User: The target is a heavy-metal-associated domain-containing protein from Blautia sp., possibly a single domain of it: NKTLVKVTVNVEGMMCGHCEAHVNKAIQAAFGAEDVVSSHENGTTVFSVPEKVDEAKVEEVIKEAGYEFKGITQE

The starting binder is a nanobody: QVQLQESGGGLVQPGGSLRLSCAASGSDIKFFVLGWYRQDPGKGRELVALINHMGFTNYAGSVKGRFTISRDNAKNTVYLEMSSLKPEDTAVYYCNARDYDSDYGYSDFWGQGTQVTVSS

Computed backbone of the complex, before any changes:
């Protein structure tokens, strides 16, 4: 089995657990990802998907949730 | 149920200013992500500006430095201050309120739109 792609998004503007929950729900709605983890302390959102995601779509999702996209890494 | 009503659109000359307002009723929008989108005929809606529940803002690159979004939770209202208006800002502007307090992601609520026309 091929392992899932781990996506790490750098996100600015999260300041609390509510912010983390908003970003988690936005990512889940957009990509169907389970176990999305956002950390305002680290400024990251991490999730796993079967194939690499469109980075422009991720940026759009973050912006529409009300936060700033600062970068993305996909492994 | 949240209902949104935009106001403040109109005809303005290039370089002019307008202030759009969007009043919400039916629910308190304190924790919603609020935004303004715009749409030309035959195209999809384009994000213009957003403000989240903590006051953090995002802007489309084409409007940065010219538009300012703000919210007044006590009045259940979101605003868009538009300055240095250009003909390409001509569009129907829609207010959006997004509620993430849902078990299944989020719910979007939209106003009916207000026309902004920038022309000589």
């Amino acid at each position: 089995n091929k392992t899932l792609v781990k996506v790490t998004v750098n996100v600015e503007g999260m300041m609390c657990g509510h912010c983390e929950a908003h970003v988690n729900k936005a990512i889940q709605a957009a990509f169907g990802a389970e176990d999305v983890v956002s950390s305002h302390e680290n400024g990251t959102t991490v999730f796993s998907v079967p194939e690499k995601v469109d980075e422009a779509k991720v940026e759009e999702v973050i912006k529409e949730a009300g936060y700033e996209f600062k970068g993305i890494t996909q492994e | 149920q949240v209902q949104l009503q935009e106001s403040g659109g109109g005809l303005v000359q290039p370089g002019g200013s307008l202030r759009l307002s969007c009043a919400a009723s039916g629910s308190d929008i304190k924790f919603f992500v609020l935004g303004w989108y715009r749409q030309d005929p035959g195209k999809g809606r384009e994000l213009v500006a957003l403000i989240n529940h903590m006051g953090f803002t995002n802007y489309a690159g084409s409007v940065k430095g010219r538009f300012t979004i703000s919210r007044d939770n006590a009045k259940n209202t979101v605003y868009l201050e538009m300055s240095s208006l250009k003909p390409e800002d001509t569009a129907v502007y829609y207010c959006n309120a997004r509620d993430y307090d849902s078990d299944y992601g989020y719910s979007d609520f939209w106003g009916q739109g207000t026309q902004v026309t920038v022309s000589s």

How does it sit on the target?

Model: It has no reliably predicted placement. All structures and binding outcomes here come from computed models of the complex, not from measurement. Numbering runs sequentially along each chain rather than following an antibody scheme.

User: What does Y104R do in the binder's CDR3?

Model: The predicted effect is neutral, so the baseline stays. Neither version settles into a pose whose contacts can be trusted.

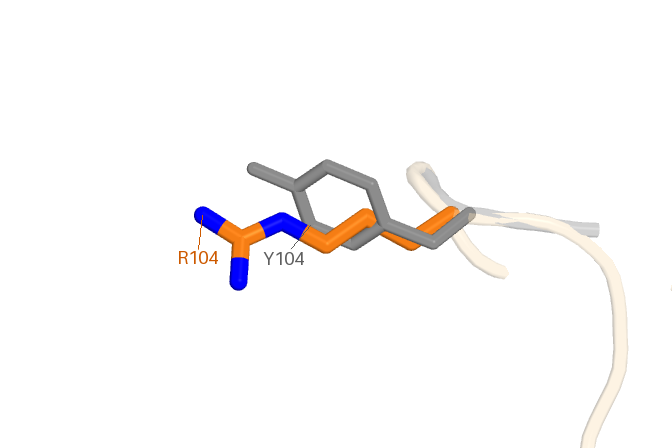
Y104R, with no target residue near enough to draw; close-ups show old side chains in gray, new ones in orange and target residues in blue. Only one of the repeated predictions is pictured each time, with dashes for its possible hydrogen bonds; the discussion ignores those that don't recur across predictions.

User: And N52F, in CDR2?

Model: It is predicted to weaken binding and is dropped. A bulky ring replaces a small polar amide, but with both poses uncertain, the cause is unclear.

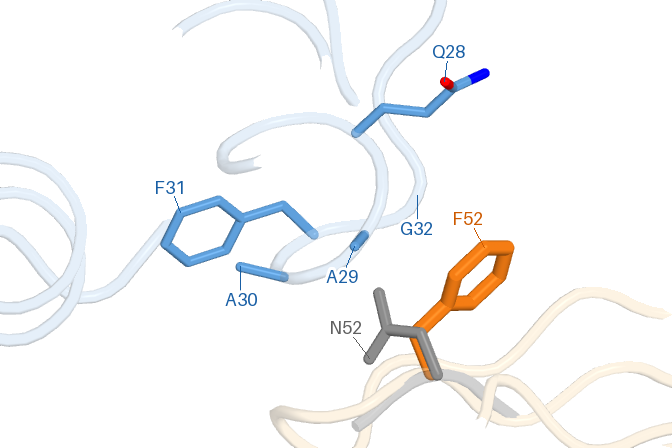
N52F, with the old binder overlaid on the new pose near target Q28, A29, A30, F31 and G32.

User: What about S102D in CDR3?

Model: The added negative charge is predicted to be tolerated, without benefit. The placement remains unresolved, and serine stays.

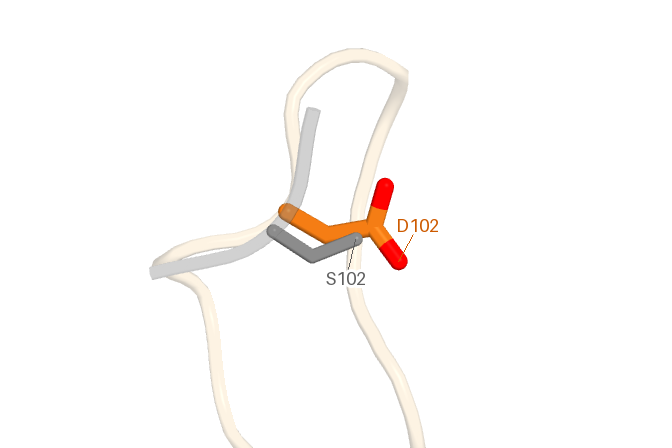
S102D, with no target residue close enough to show.

User: Y59T in CDR2?

Model: Predicted binding is about the same, so the baseline holds. Trading the ring for a small side chain leaves the pose undetermined.

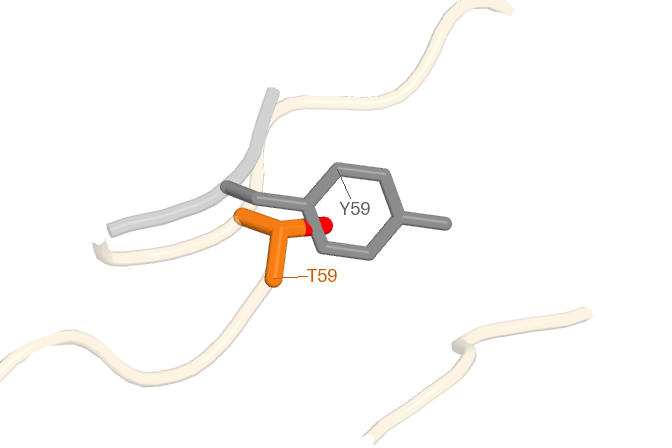
Y59T, with no target residue within drawing range.

User: L50I, also in CDR2?

Model: The predicted effect is positive, and this mutant becomes the baseline. A credible pose emerges, with I50 resting against target E64. Isoleucine branches closer to the backbone than leucine, which may suit the space beside the glutamate's carbon chain.

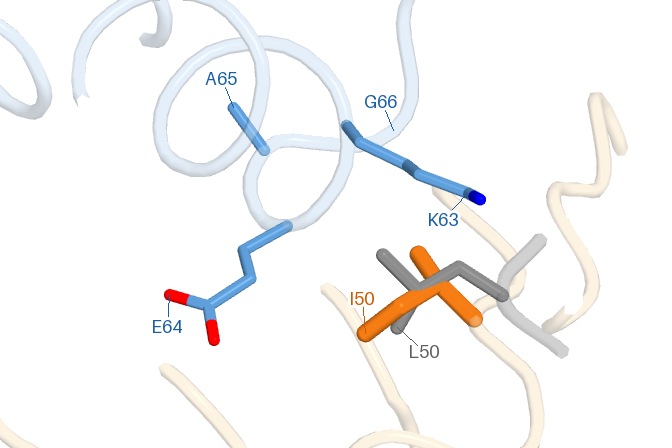
L50I beside target K63, E64, A65 and G66.

User: How does Y104R fare on this baseline?

Model: It is predicted to make little difference and is not kept. Y104 only grazes target Q28, whereas R104 forms a salt bridge with target E34. Exposed charge pairs often gain little over their interactions with water, which may apply here.

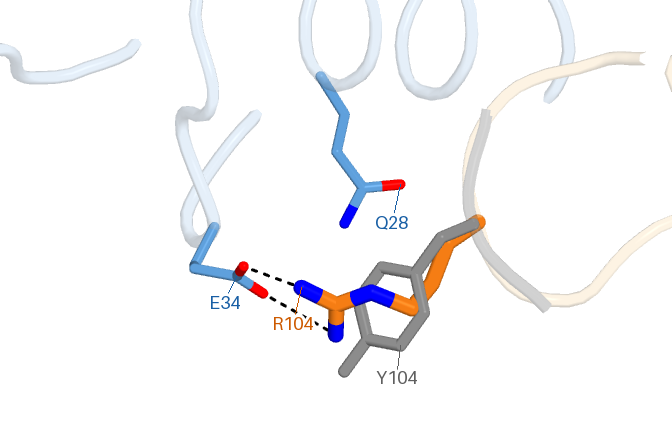
Y104R with target Q28 and E34.

User: What about K30S in CDR1 together with Y100F in CDR3?

Model: The pair is predicted to be advantageous, and both carry forward. Neither K30 nor S30 makes a lasting target contact. F100, like Y100, lies against target helix residues H22, K25 and A26 and makes a backbone hydrogen bond to K25, so those contacts need no hydroxyl. Binder Y104 also gains a hydrogen bond to the backbone of target Q28. Neither mutation can be credited separately.

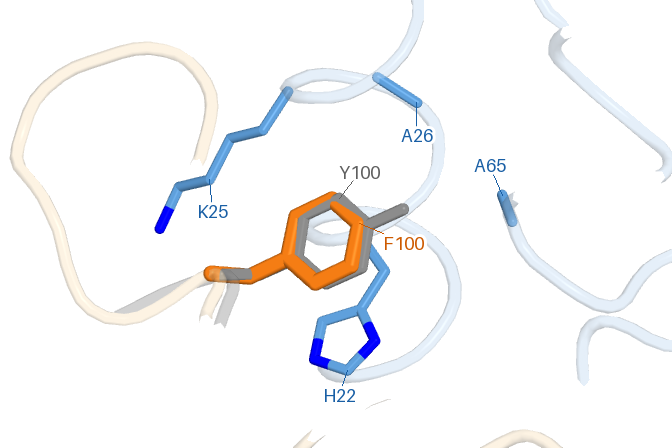
Y100F among target H22, K25, A26 and A65.

User: S102P in CDR3?

Model: This is predicted to be severely damaging, so serine stays. S102 makes a backbone hydrogen bond to target K25, while the mutant has no dependable pose. Proline lacks an amide hydrogen and restricts backbone angles, so it probably disrupts that bond or the loop's shape.

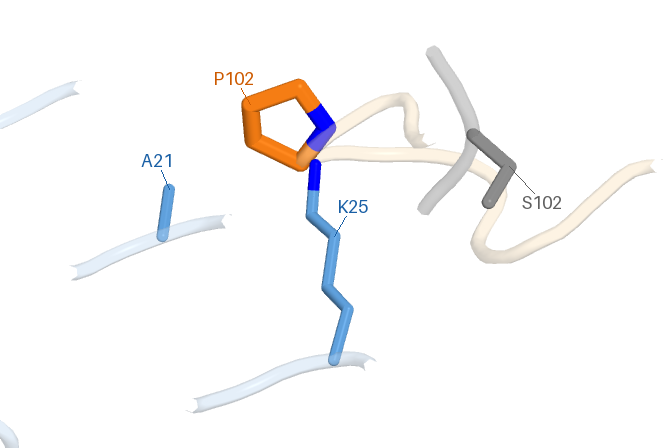
S102P overlaid on the earlier design's pose, near target A21 and K25.

User: F31Y in CDR1?

Model: The predicted effect is negligible, leaving the baseline unchanged. F31 sits against target H18, whereas Y31 only brushes H18 and H22. Binder V33 gains contact with target A65, perhaps offsetting the looser fit.

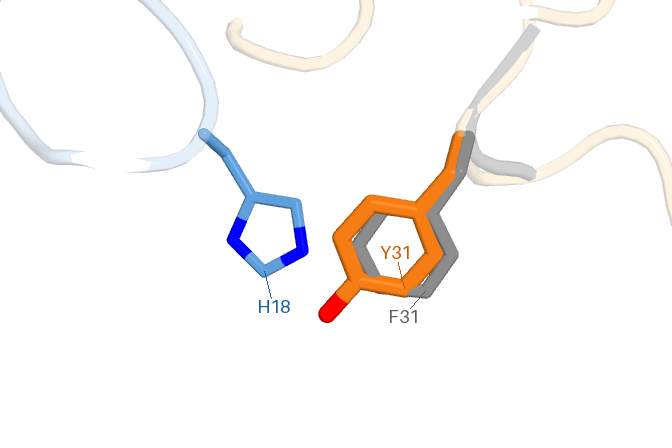
F31Y next to target H18.

User: What happens with the reversal I50L?

Model: The predicted effect is negative, and I50 is retained. Both isomers touch target E64, but with leucine, binder M54 loses its packing against target C19. The branching at position 50 may therefore help position the rest of CDR2.

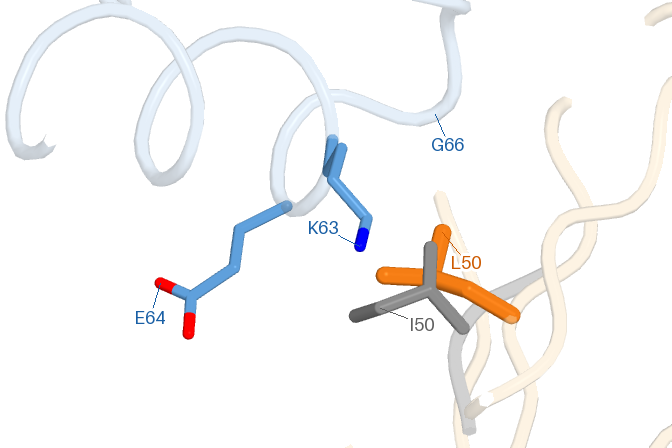
I50L with target K63, E64 and G66.

User: H53L in CDR2?

Model: It is predicted to strengthen binding greatly and joins the baseline. H53 contacts target C19 and H22; L53 reaches H18 as well. Binder F31 gains a backbone hydrogen bond to target H22, while binder V33 and I50 gain packing against target A65 and G66, respectively.

There are losses too: binder N58's hydrogen bonds to the target backbone at K63 and Y67, and binder R98's salt bridge with target E64. A nonpolar side chain plausibly seats better against this helix, outweighing those polar links.

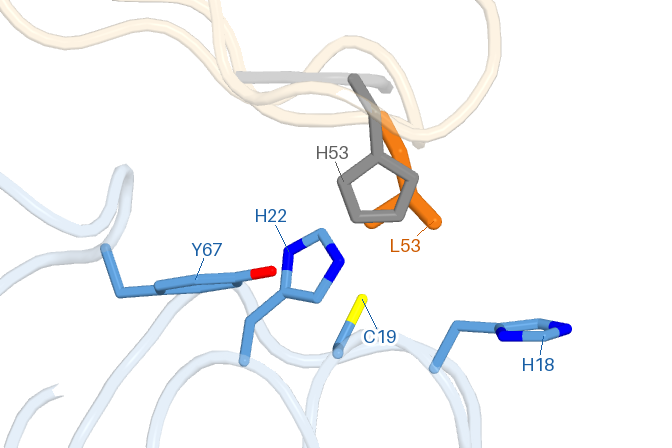
H53L among target H18, C19, H22 and Y67.

User: F31I in CDR1?

Model: That mutation is predicted to be damaging and is discarded. F31 leans on target H18 and makes its backbone bond to H22, whereas I31 merely skims H22. A flat aromatic ring probably fits against the histidine better than a branched chain does.

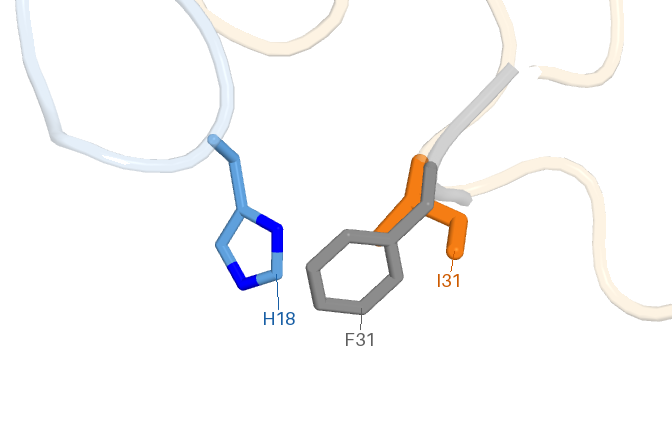
F31I beside target H18.

User: V33T, in the same loop?

Model: Binding is predicted to strengthen, making this the baseline. Threonine preserves valine's packing against target A65 and adds a hydrogen bond to that residue's backbone, although binder R98 loses its bond to the backbone of target E64. The likely benefit is a hydroxyl that meets a polar backbone group with little change in side-chain shape.

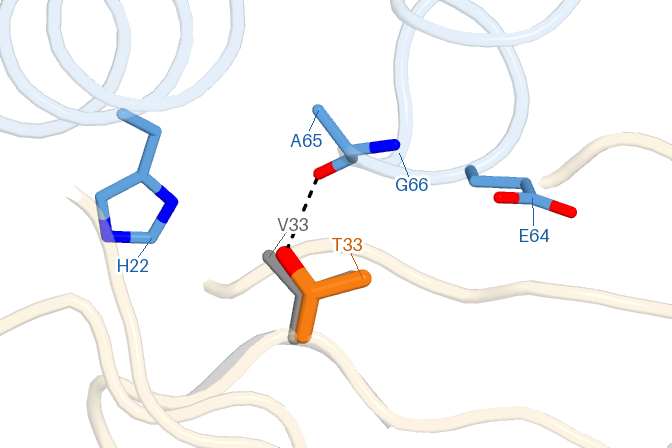
V33T with target H22, E64, A65 and G66.

User: And Y104R in this setting?

Model: It is predicted to be tolerated but no better, so tyrosine stays. Packing against target Q28 gives way to a salt bridge with target E34, and binder G105 loses its backbone hydrogen bond to Q28. These changes may roughly cancel.

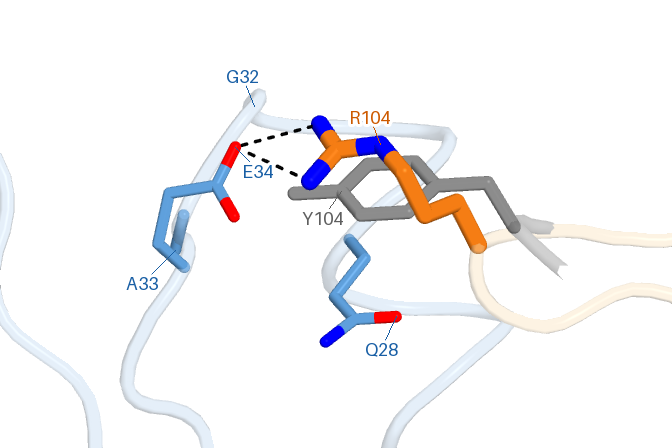
Y104R near target Q28, G32, A33 and E34.

User: G105M, next along CDR3?

Model: The predicted effect is negative, and glycine remains. Methionine lies against target Q28 and A29, but glycine's backbone hydrogen bond to Q28 disappears. The loop may rely on glycine's flexibility or small size to approach the helix closely.

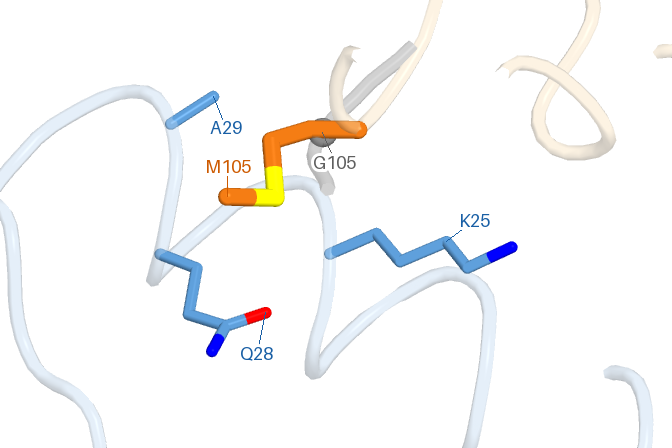
G105M alongside target K25, Q28 and A29.

User: What does Y104Q do?

Model: Predicted binding hardly changes, and the baseline stands. Y104 rests on target Q28, while Q104 only just reaches target A29. Binder F100 loses contact with target A26, and binder G105 loses its bond to target Q28. The contacts do not explain why these losses cost so little.

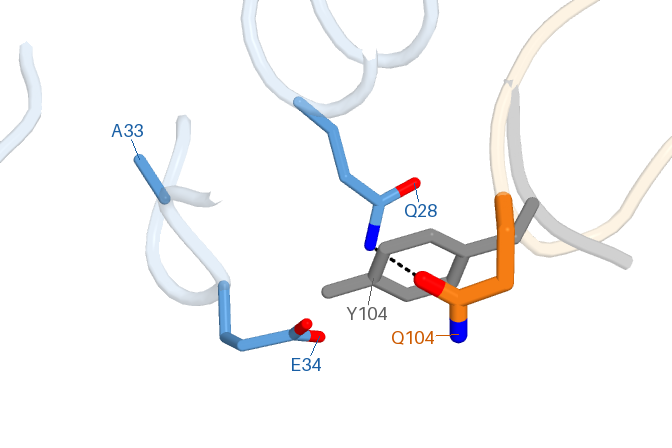
Y104Q with target Q28, A33 and E34.

User: And F31Y on the current baseline?

Model: Its predicted effect is neutral, so F31 stays. Both rings pack against target H18, and both residues make the backbone hydrogen bond to target H22. The extra hydroxyl appears to add nothing.

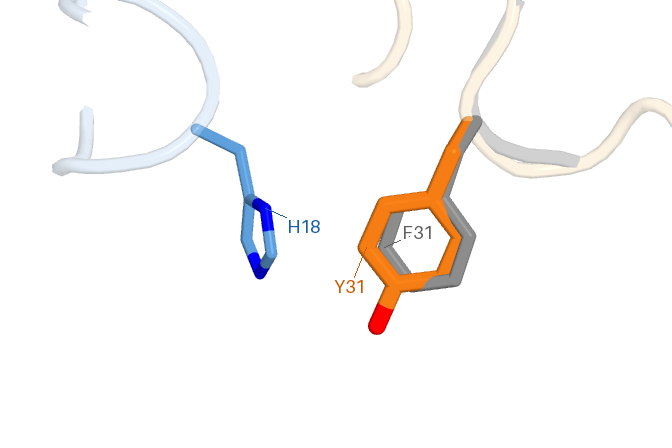
F31Y alongside target H18.

User: Which design comes out best overall?

Model: The one carrying K30S, V33T, L50I, H53L and Y100F. It has a confidently modelled interface and is predicted to bind far better than the start.

Its sequence is: QVQLQESGGGLVQPGGSLRLSCAASGSDISFFTLGWYRQDPGKGRELVAIINLMGFTNYAGSVKGRFTISRDNAKNTVYLEMSSLKPEDTAVYYCNARDFDSDYGYSDFWGQGTQVTVSS

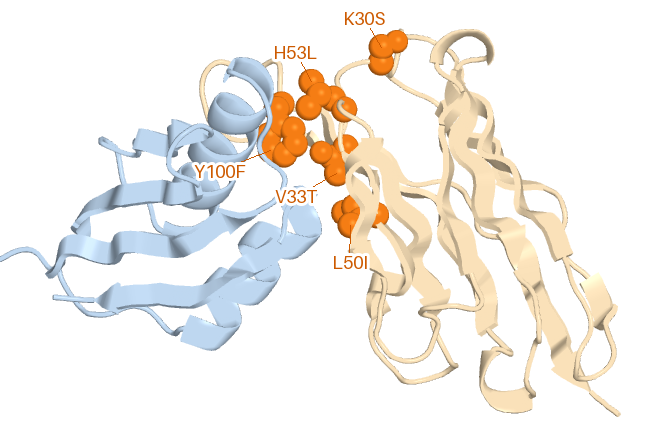
The whole final complex, with the target pale blue, the binder pale orange and side chains that differ from the start as orange spheres.

User: What does this target want from a binder?

Model: The predictions favor nonpolar and aromatic side chains along the target helix running from H18 to A29. Binder L53 covers target H18, C19 and H22, and an aromatic ring at binder position 31, either F or Y, meets H18. Binder F100 lies across target H22, K25, A26 and A65, with binder Y106 against target A26 and A29.

Around target E64 to Y67, they favor compact side chains that pack closely or bond to the backbone: isoleucine at binder position 50, threonine at 33, and N52, which hydrogen-bonds to the backbone of target G13 and G66. Binder R98 forms a salt bridge with target E64 in the final model. Binder M54 covers target M15 and C16, and binder F56 spans target E12, G13, M15, Y67 and E68, though no mutant tests these last three binder positions.

In CDR3, the models favor keeping S102 and G105, which make backbone bonds to target K25 and Q28. Binder position 104 is permissive, accepting Y, R or Q, with no net gain from a salt bridge. The choices to avoid, on these predictions, are proline at 102 above all, then methionine at 105, isoleucine at 31, leucine at 50 and, judged only from uncertain poses, phenylalanine at 52.